# A nanobody against a STAS domain-containing protein

The target was a STAS domain-containing protein: MPSIATMAETLCALPLDGEIVLDVSALAAPDLSVVQLIHSLRSEATAQGGDVRLSAPAGEALTALLHRGGFTDAMTPDDNAFWFHGVPLQ

The starting nanobody, numbered sequentially rather than by an antibody scheme: QLQLVESGGGLVQPGGSLRLSCEASGSTSGIIAMAWYRQAPGKQRELVAWIENDGLFIFADSVKGRFTISRDNAKNTVYLQMNSLRPEDTAIYYCAATEYVDGIPYLHWGKGTPVTVSS

Structure prediction before any mutation:
């Protein structure tokens, strides 16, 4: 079965110079590799002059993962807008 | 090898709908993602929608809420349902598939299917 690492390699081949929307709502069991993949996607899109947004704020599983991984401790305003659509963290 | 065949393109009025299909044939077991791109005259090819096996979806913002991508894994077929079509959606629509072979991803393209949105 393909893995998240395979998805990262696939994303290297995408033309990402437009404005794109990422839908993660169907991911069954997100982990830190998913967070890393999304950061790589955001970085690559920005480098090409594009932009990436989430279709909806991060759900409970992703939010809990971001907290456990320490990502919310140093979250920039841009990261908050990306992950939570500007809603303040509790 | 892996071959991609698009169908469903044509002429449609603004506000209308089309459903594009792309069937993959040949060595299809390594396919991990399928996508639709489009190229309007004088413009670069741009991503429209992309679907991964693991449930990740990517859309162009310009088609959000109007286009839906879906995949029938049993048939190795991806669909693009295009609703509320606008003249700016006029383009050649290309199917793409990412194949994973011996640890290396390869991007394959179909020949394209033209879509014209015009009165």

Every structure and every change in binding described here was computed, not measured.

## CDR2 and the neighbouring loops

Consider aspartate 54 to phenylalanine in CDR2, with threonine 98 to leucine in CDR3. Relative to the start, predicted affinity was raised. Asp54 had only grazed the target's Ala26 and Leu27, whereas Phe54 packed against target Met7; position 98 stayed on target Thr10. An aromatic ring plausibly suited these nonpolar neighbours better than a carboxylate, though either swap could have contributed. This variant became the working design.

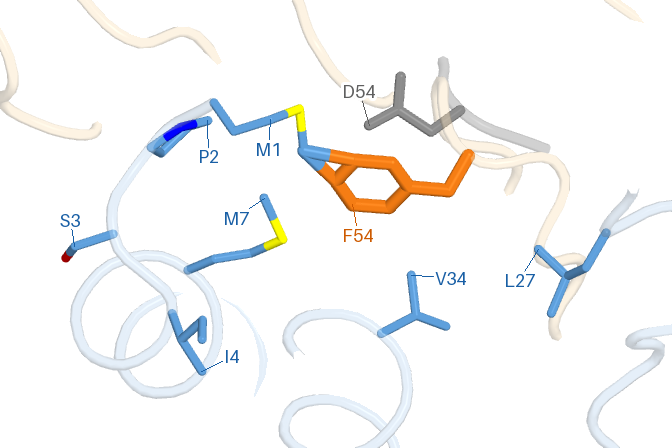
Aspartate 54 (gray) to phenylalanine (orange), with target residues including Met7, Leu27 and Val34 in blue. These views use one predicted model apiece and draw its polar contacts as dashes; only those that persist from model to model count as bonds in the text.

The binder bearing phenylalanine 57 to isoleucine and phenylalanine 59 to leucine, both in CDR2, was predicted to outperform the working design. The two positions kept their backbone hydrogen bonds to Asp23 and Val21 on a target strand, while side chain 57 moved from target Ala26 to Asp23. The pose shifted, and binder Glu52 gained a hydrogen bond to target Thr10. Smaller side chains may have let the binder settle differently. Both swaps were kept.

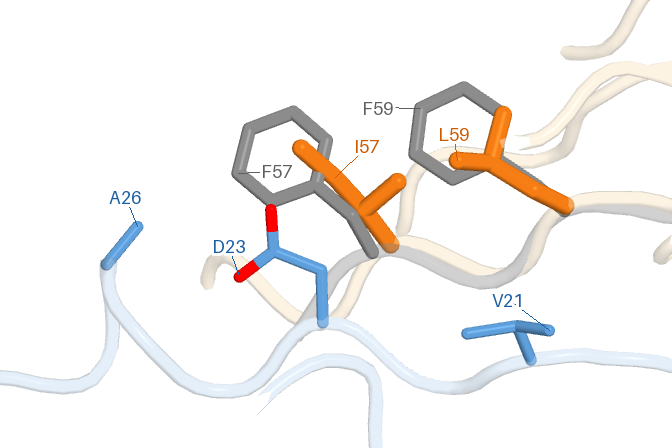
Phenylalanine 57 to isoleucine and phenylalanine 59 to leucine, with target Val21, Asp23 and Ala26.

The binder was next changed in CDR2 by glutamate 52 to phenylalanine and leucine 59 back to phenylalanine. What followed for predicted binding was no net effect. Position 52 traded its hydrogen bond for packing on the target's Met7 and Leu11, and Phe59 rested against target Val21. Gains and losses may have cancelled, and neither swap was kept.

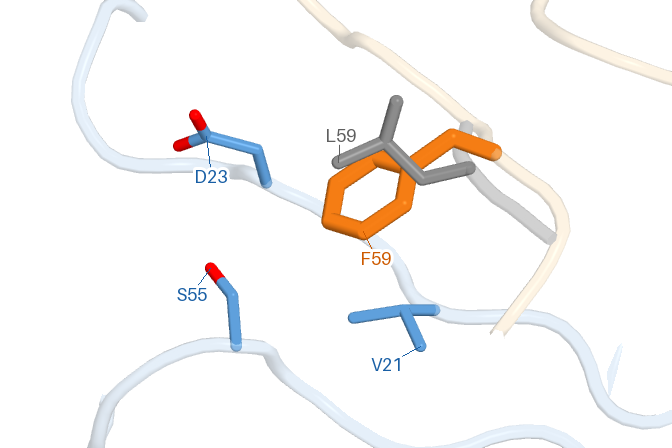
Leucine 59 to phenylalanine, with target Val21, Asp23 and Ser55.

When isoleucine 32 to leucine in CDR1 and tyrosine 100 to phenylalanine in CDR3 were introduced, the modelled complex was weaker. Ile32 had packed against target Thr6, which Leu32 scarcely reached. Phe100 kept target Glu9 and added Thr6, but binder Pro105 lost Glu9. The new packing apparently did not repay the losses, and the working design stood.

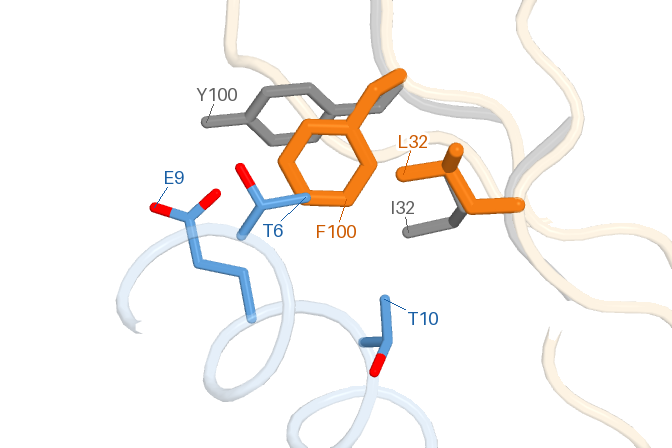
Tyrosine 100 to phenylalanine and isoleucine 32 to leucine, with target Thr6, Glu9 and Thr10.

According to the prediction, the variant with leucine 56 to lysine in CDR2 and proline 105 to asparagine in CDR3 bound far worse than the working design. No reliable pose emerged. Leu56 had lain loosely near the target's Leu22, Val24, Leu27 and Leu37, probably poor company for a charge. Pro105 had touched target Glu9 and may also have stiffened its loop.

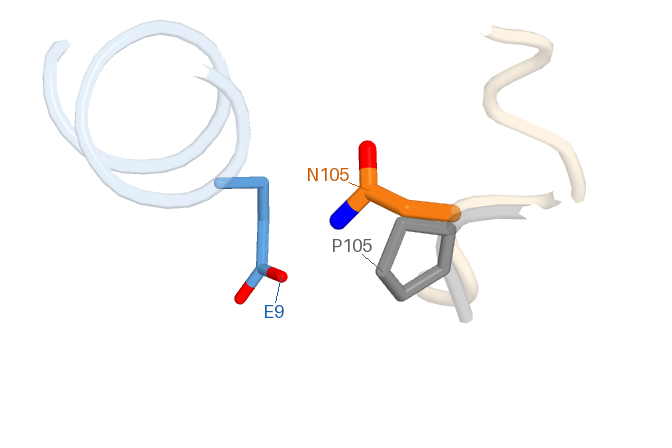
Proline 105 to asparagine, laid onto the earlier pose, with target Glu9.

The binder bearing leucine 56 to tyrosine and isoleucine 58 to aspartate, both in CDR2, was predicted to fall far below the working design. It could not be placed with confidence. Ile58 had nestled against the target's Leu14, Ile20 and Leu22, where burying a carboxylate would likely be costly. Tyr56 may also have been too bulky.

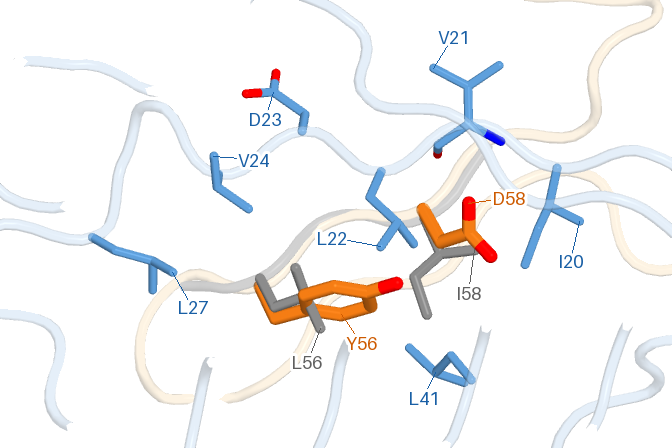
Isoleucine 58 to aspartate and leucine 56 to tyrosine, laid onto the earlier pose, with target Ile20, Leu22 and Leu27.

The binder was changed by phenylalanine 54 to isoleucine and leucine 98 to phenylalanine. What followed was a severe impairment of computed binding. Phe54 had by now covered the target's Met1, Pro2 and Leu27, but Ile54 held only Leu27. Position 98 moved from target Ala13 to Thr10 and Leu14, and binder Glu52 lost its hydrogen bond. Both swaps were hydrophobic, so shape probably mattered too.

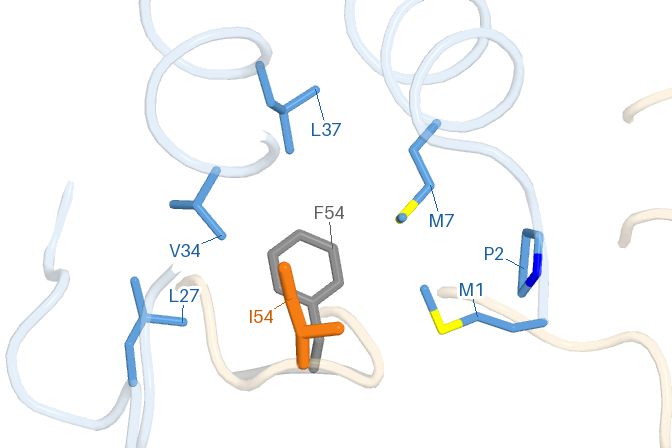
Phenylalanine 54 to isoleucine, with target Met1, Pro2 and Leu27.

## Along the target strand

When isoleucine 58 to glutamate and leucine 98 to asparagine were introduced, the predicted complex was much weaker. Its geometry was uncertain, so only the old contacts offered clues. Ile58 had faced the target's Leu14, Ile20 and Leu22, and Leu98 its Ala13, all side chains that could offer a polar group no hydrogen bond in place of water.

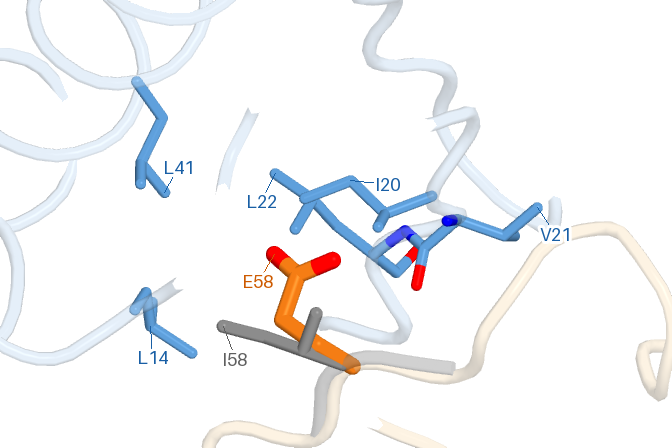
Isoleucine 58 to glutamate, laid onto the earlier pose, with target Leu14, Ile20 and Leu22.

According to the prediction, the CDR2 variant with glycine 55 to isoleucine and isoleucine 57 to tyrosine bound far worse than the working design. No trustworthy pose was found. Gly55 had only brushed the target, while Ile57 had paired with target Asp23. Glycine allows backbone angles that isoleucine resists, so the loop may have been distorted, although Tyr57 could share the blame.

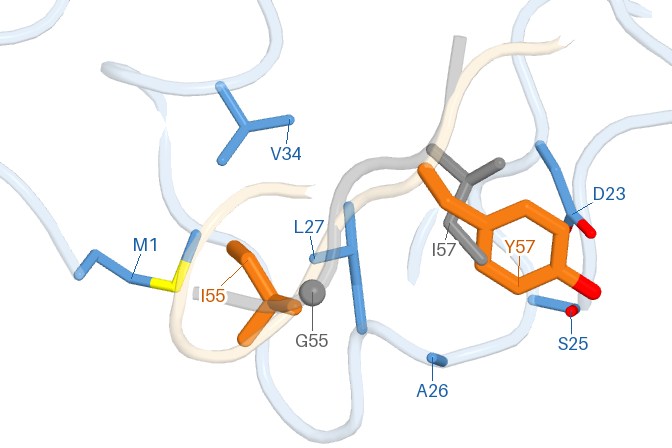
Isoleucine 57 to tyrosine and glycine 55 to isoleucine, laid onto the earlier pose, with target Asp23, Ala26 and Leu27.

Consider isoleucine 32 to valine with isoleucine 57 to glutamate. Relative to the working design, predicted affinity was sharply lowered, and the pose was unresolved. Ile57 had lain against target Asp23, so glutamate there might have met charge repulsion. The shorter Val32 might also have fallen short of target Thr6.

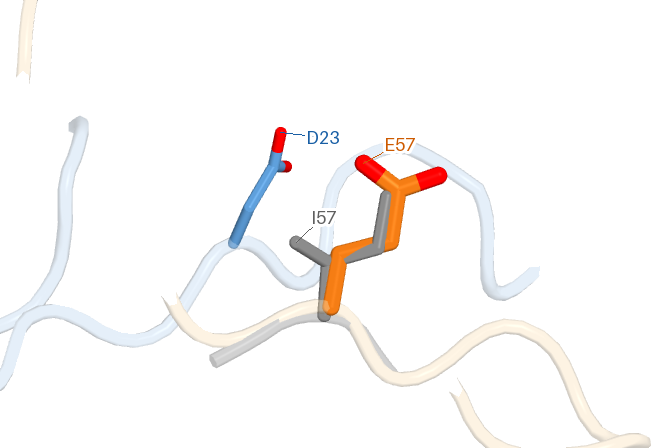
Isoleucine 57 to glutamate, laid onto the earlier pose, with target Asp23.

The binder bearing phenylalanine 54 to asparagine and leucine 59 to tyrosine greatly underperformed the working design in the prediction. It had no dependable pose. A small amide probably could not replace the ring's packing on target Met1, Pro2 and Leu27. Leu59 had held target Val21 through its backbone, leaving the tyrosine's role unclear.

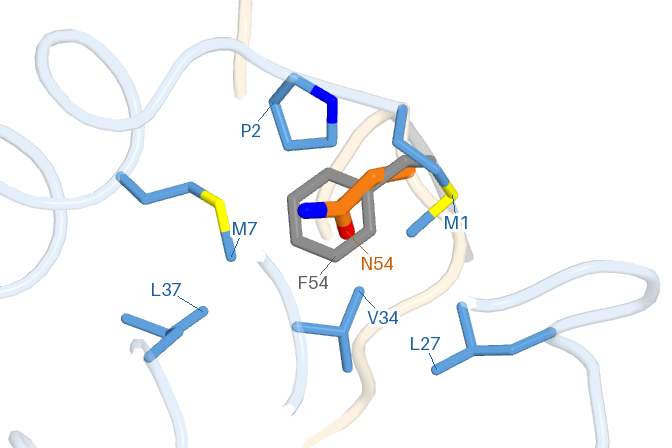
Phenylalanine 54 to asparagine, laid onto the earlier pose, with target Met1, Pro2 and Leu27.

The binder was then changed by phenylalanine 54 to serine, again with leucine 59 to tyrosine. What followed was impaired binding in the model. Ser54 merely skimmed the target's Ala26 and Leu27, while Tyr59 kept the backbone bond to target Val21. Lost ring packing was a likely cause, but the contacts did not explain why serine cost less than asparagine.

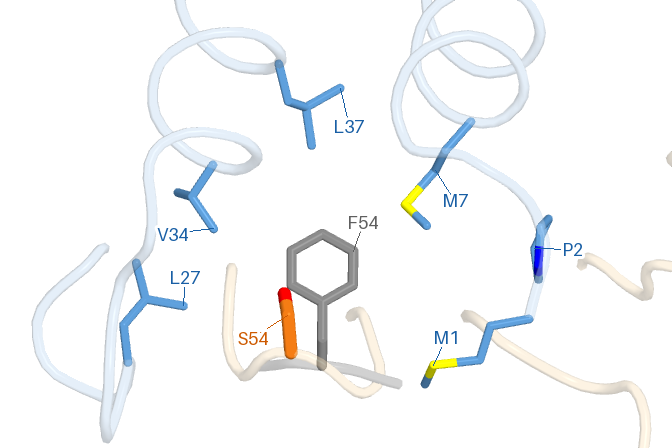
Phenylalanine 54 to serine, with target Met1, Pro2 and Leu27.

When isoleucine 58 to tyrosine and leucine 98 to asparagine were introduced, the computed complex was far weaker, with no convincing pose. Tyrosine carried no charge, but may have been too large or polar for the site at target Leu14, Ile20 and Leu22. Its effect could not be separated from replacing the leucine beside target Ala13.

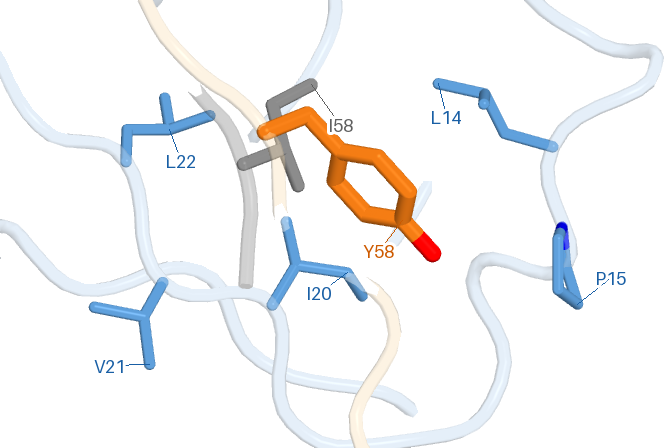
Isoleucine 58 to tyrosine, with target Leu14, Ile20 and Leu22.

According to the prediction, the CDR2 variant with tryptophan 50 to asparagine and isoleucine 58 to aspartate bound much worse than the working design. Trp50 had leaned on the target's Thr10 and Leu14; Asn50 made only glancing contact with its Leu11 and Cys12. Asp58 found no steady partner, and the binder took a different pose, as if two hydrophobic anchors had been released.

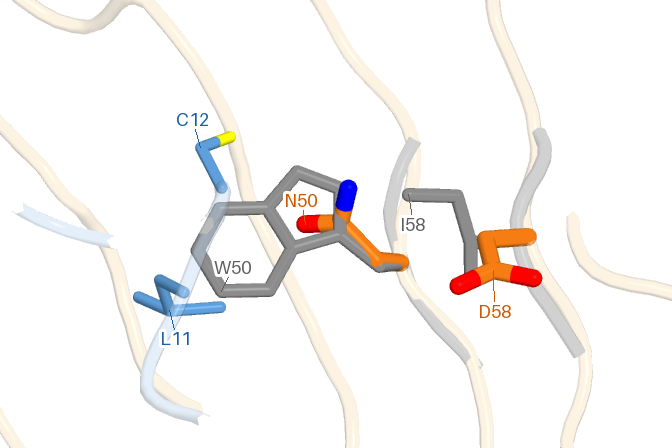
Isoleucine 58 to aspartate and tryptophan 50 to asparagine, with the old binder laid onto the new pose beside target Leu11 and Cys12.

## The target's first helix and the loop around Leu27

Consider glutamate 52 to phenylalanine with isoleucine 57 back to phenylalanine. Relative to the working design, expected affinity was raised. Position 52 exchanged its hydrogen bond to target Thr10 for packing on Leu11 of the same helix, and Phe57 kept the backbone bond to target Asp23. The binder's framework residues Tyr37 and Leu47 gained target Leu14 and Ile20, respectively. Broader nonpolar contact may have helped, but Phe52 had brought no net gain alongside Ile57 and Phe59, so the combination seemed to matter. Both swaps entered the working design.

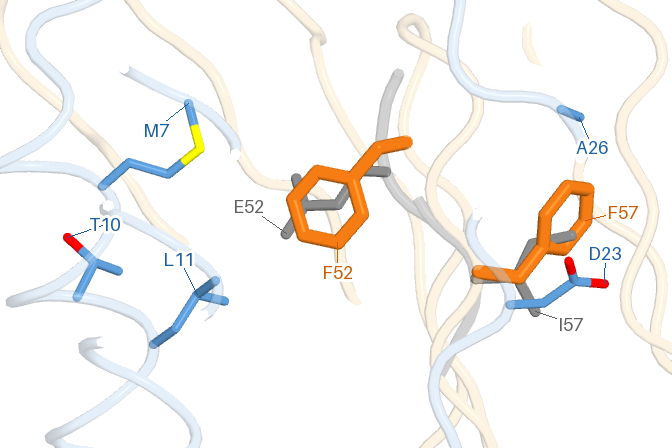
Isoleucine 57 to phenylalanine and glutamate 52 to phenylalanine, with target Thr10, Leu11 and Asp23.

The binder bearing alanine 33 to glycine in CDR1 and phenylalanine 54 to asparagine was predicted to underperform this working design by a wide margin. Its placement was unreliable. Phe54 had contacted the target's Met7, Leu27 and Val34 and made a backbone hydrogen bond to its Ala28, so asparagine probably forfeited important packing. Ala33 had no lasting target contact, though glycine may have loosened the loop.

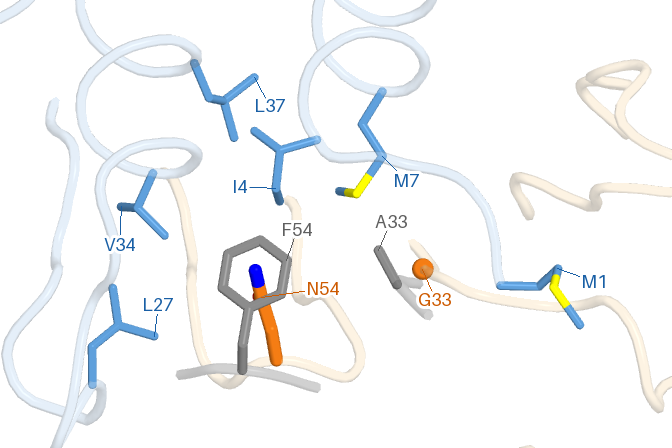
Phenylalanine 54 to asparagine and alanine 33 to glycine, with target Met7, Leu27 and Val34.

The binder was changed by leucine 59 to tyrosine and proline 105 to leucine. What followed for predicted binding was impairment. Tyr59 retained the backbone bond to target Val21, and position 105 extended its reach from target Thr6 to Met7 and Thr10 as well. However, binder Tyr100 lost its hydrogen bonds to target Thr6 and the Met7 backbone, and binder Ile32 left Met7. The leucine may have displaced better contacts than it made.

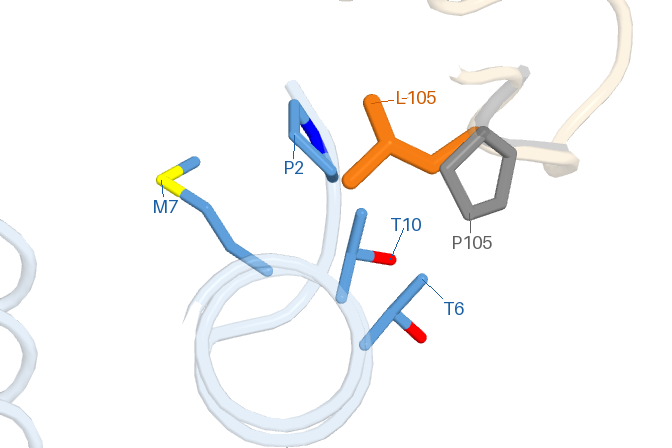
Proline 105 to leucine, with target Thr6, Met7 and Thr10.

When glycine 55 to aspartate and phenylalanine 57 to asparagine were introduced, the modelled complex was much weaker. Asp55 pressed on target Ala26, which glycine had hardly touched, and Asn57 preserved the backbone bond to target Asp23. Binder Phe54 lost target Leu27, and binder Tyr100 its bond to target Thr6. Loop strain or repulsion from Asp23 could have been responsible.

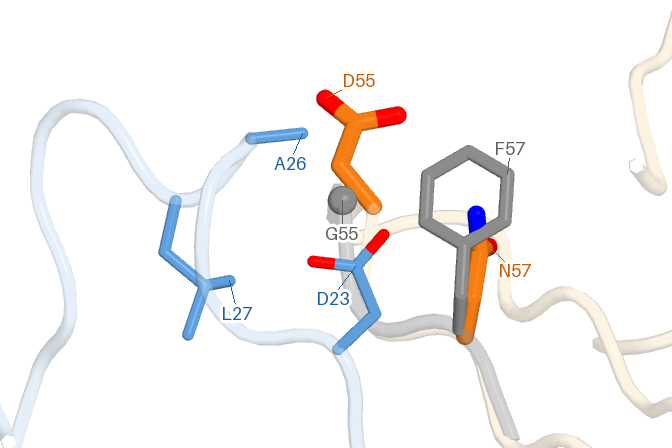
Phenylalanine 57 to asparagine and glycine 55 to aspartate, with target Asp23, Ala26 and Leu27.

According to the prediction, the variant with isoleucine 32 to leucine and leucine 56 to phenylalanine bound far worse than the working design. No clear pose emerged. Ile32 had rested on target Met7, and Leu56 had lightly touched target Leu22, Val24, Leu27 and Leu37. Those light contacts may still have left no room for a ring, though Leu32 had also appeared in an earlier losing variant.

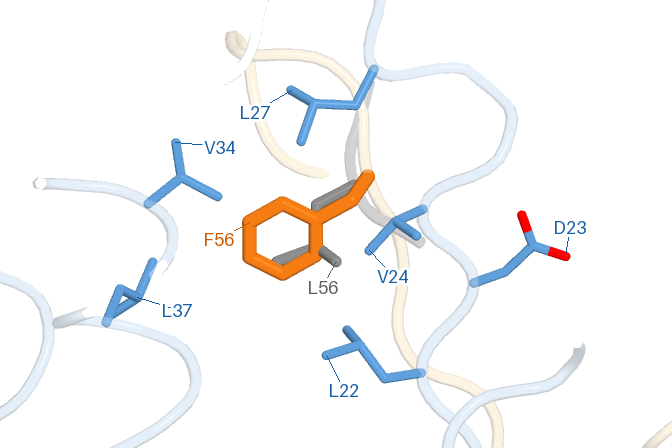
Leucine 56 to phenylalanine, with target Leu22, Val24, Leu27 and Leu37.

## The whole interface

The best design carried Phe52, Phe54, Leu59 and Leu98, with position 57 back at its starting phenylalanine. It was predicted to bind far better than the start, and its interface was modelled with confidence.

Its sequence was: QLQLVESGGGLVQPGGSLRLSCEASGSTSGIIAMAWYRQAPGKQRELVAWIFNFGLFILADSVKGRFTISRDNAKNTVYLQMNSLRPEDTAIYYCAALEYVDGIPYLHWGKGTPVTVSS

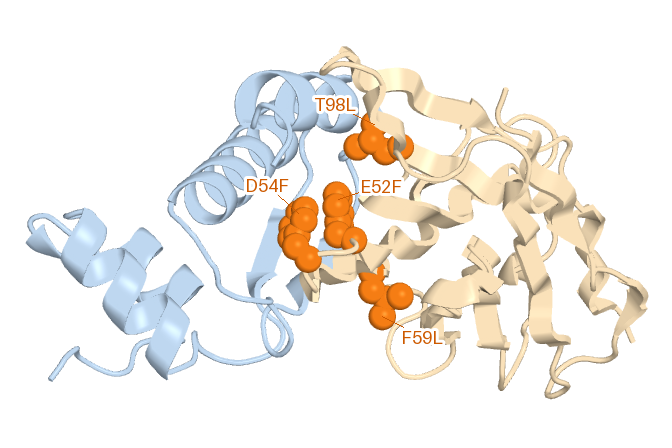
The final complex, with the target pale blue, the binder pale orange and side chains that differ from the start as orange spheres.

The predictions favored a binder that paired its backbone with the target strand: binder Phe57 with target Asp23, Leu59 with Val21, and Asp61 with Glu19. Asp61 also formed a salt bridge to target Arg53. Beside this pairing they favored nonpolar side chains, with aromatic Trp50 and Phe52 on target Leu11, the Phe54 ring among target Met7, Leu27 and Val34, and aliphatic Ile58 on target Leu22. The binder's Ile32, Tyr100 and Pro105 held the helix at target Thr6 and Met7 through packing and the tyrosine's hydrogen bonds.

The predictions disfavored variants that removed the ring at binder position 54, replaced Gly55, put charge or a ring at 56 or 58, or made 57 polar. Because the swaps came in pairs, these preferences remained inferences, best supported at positions 54 and 58, where several different replacements pointed the same way.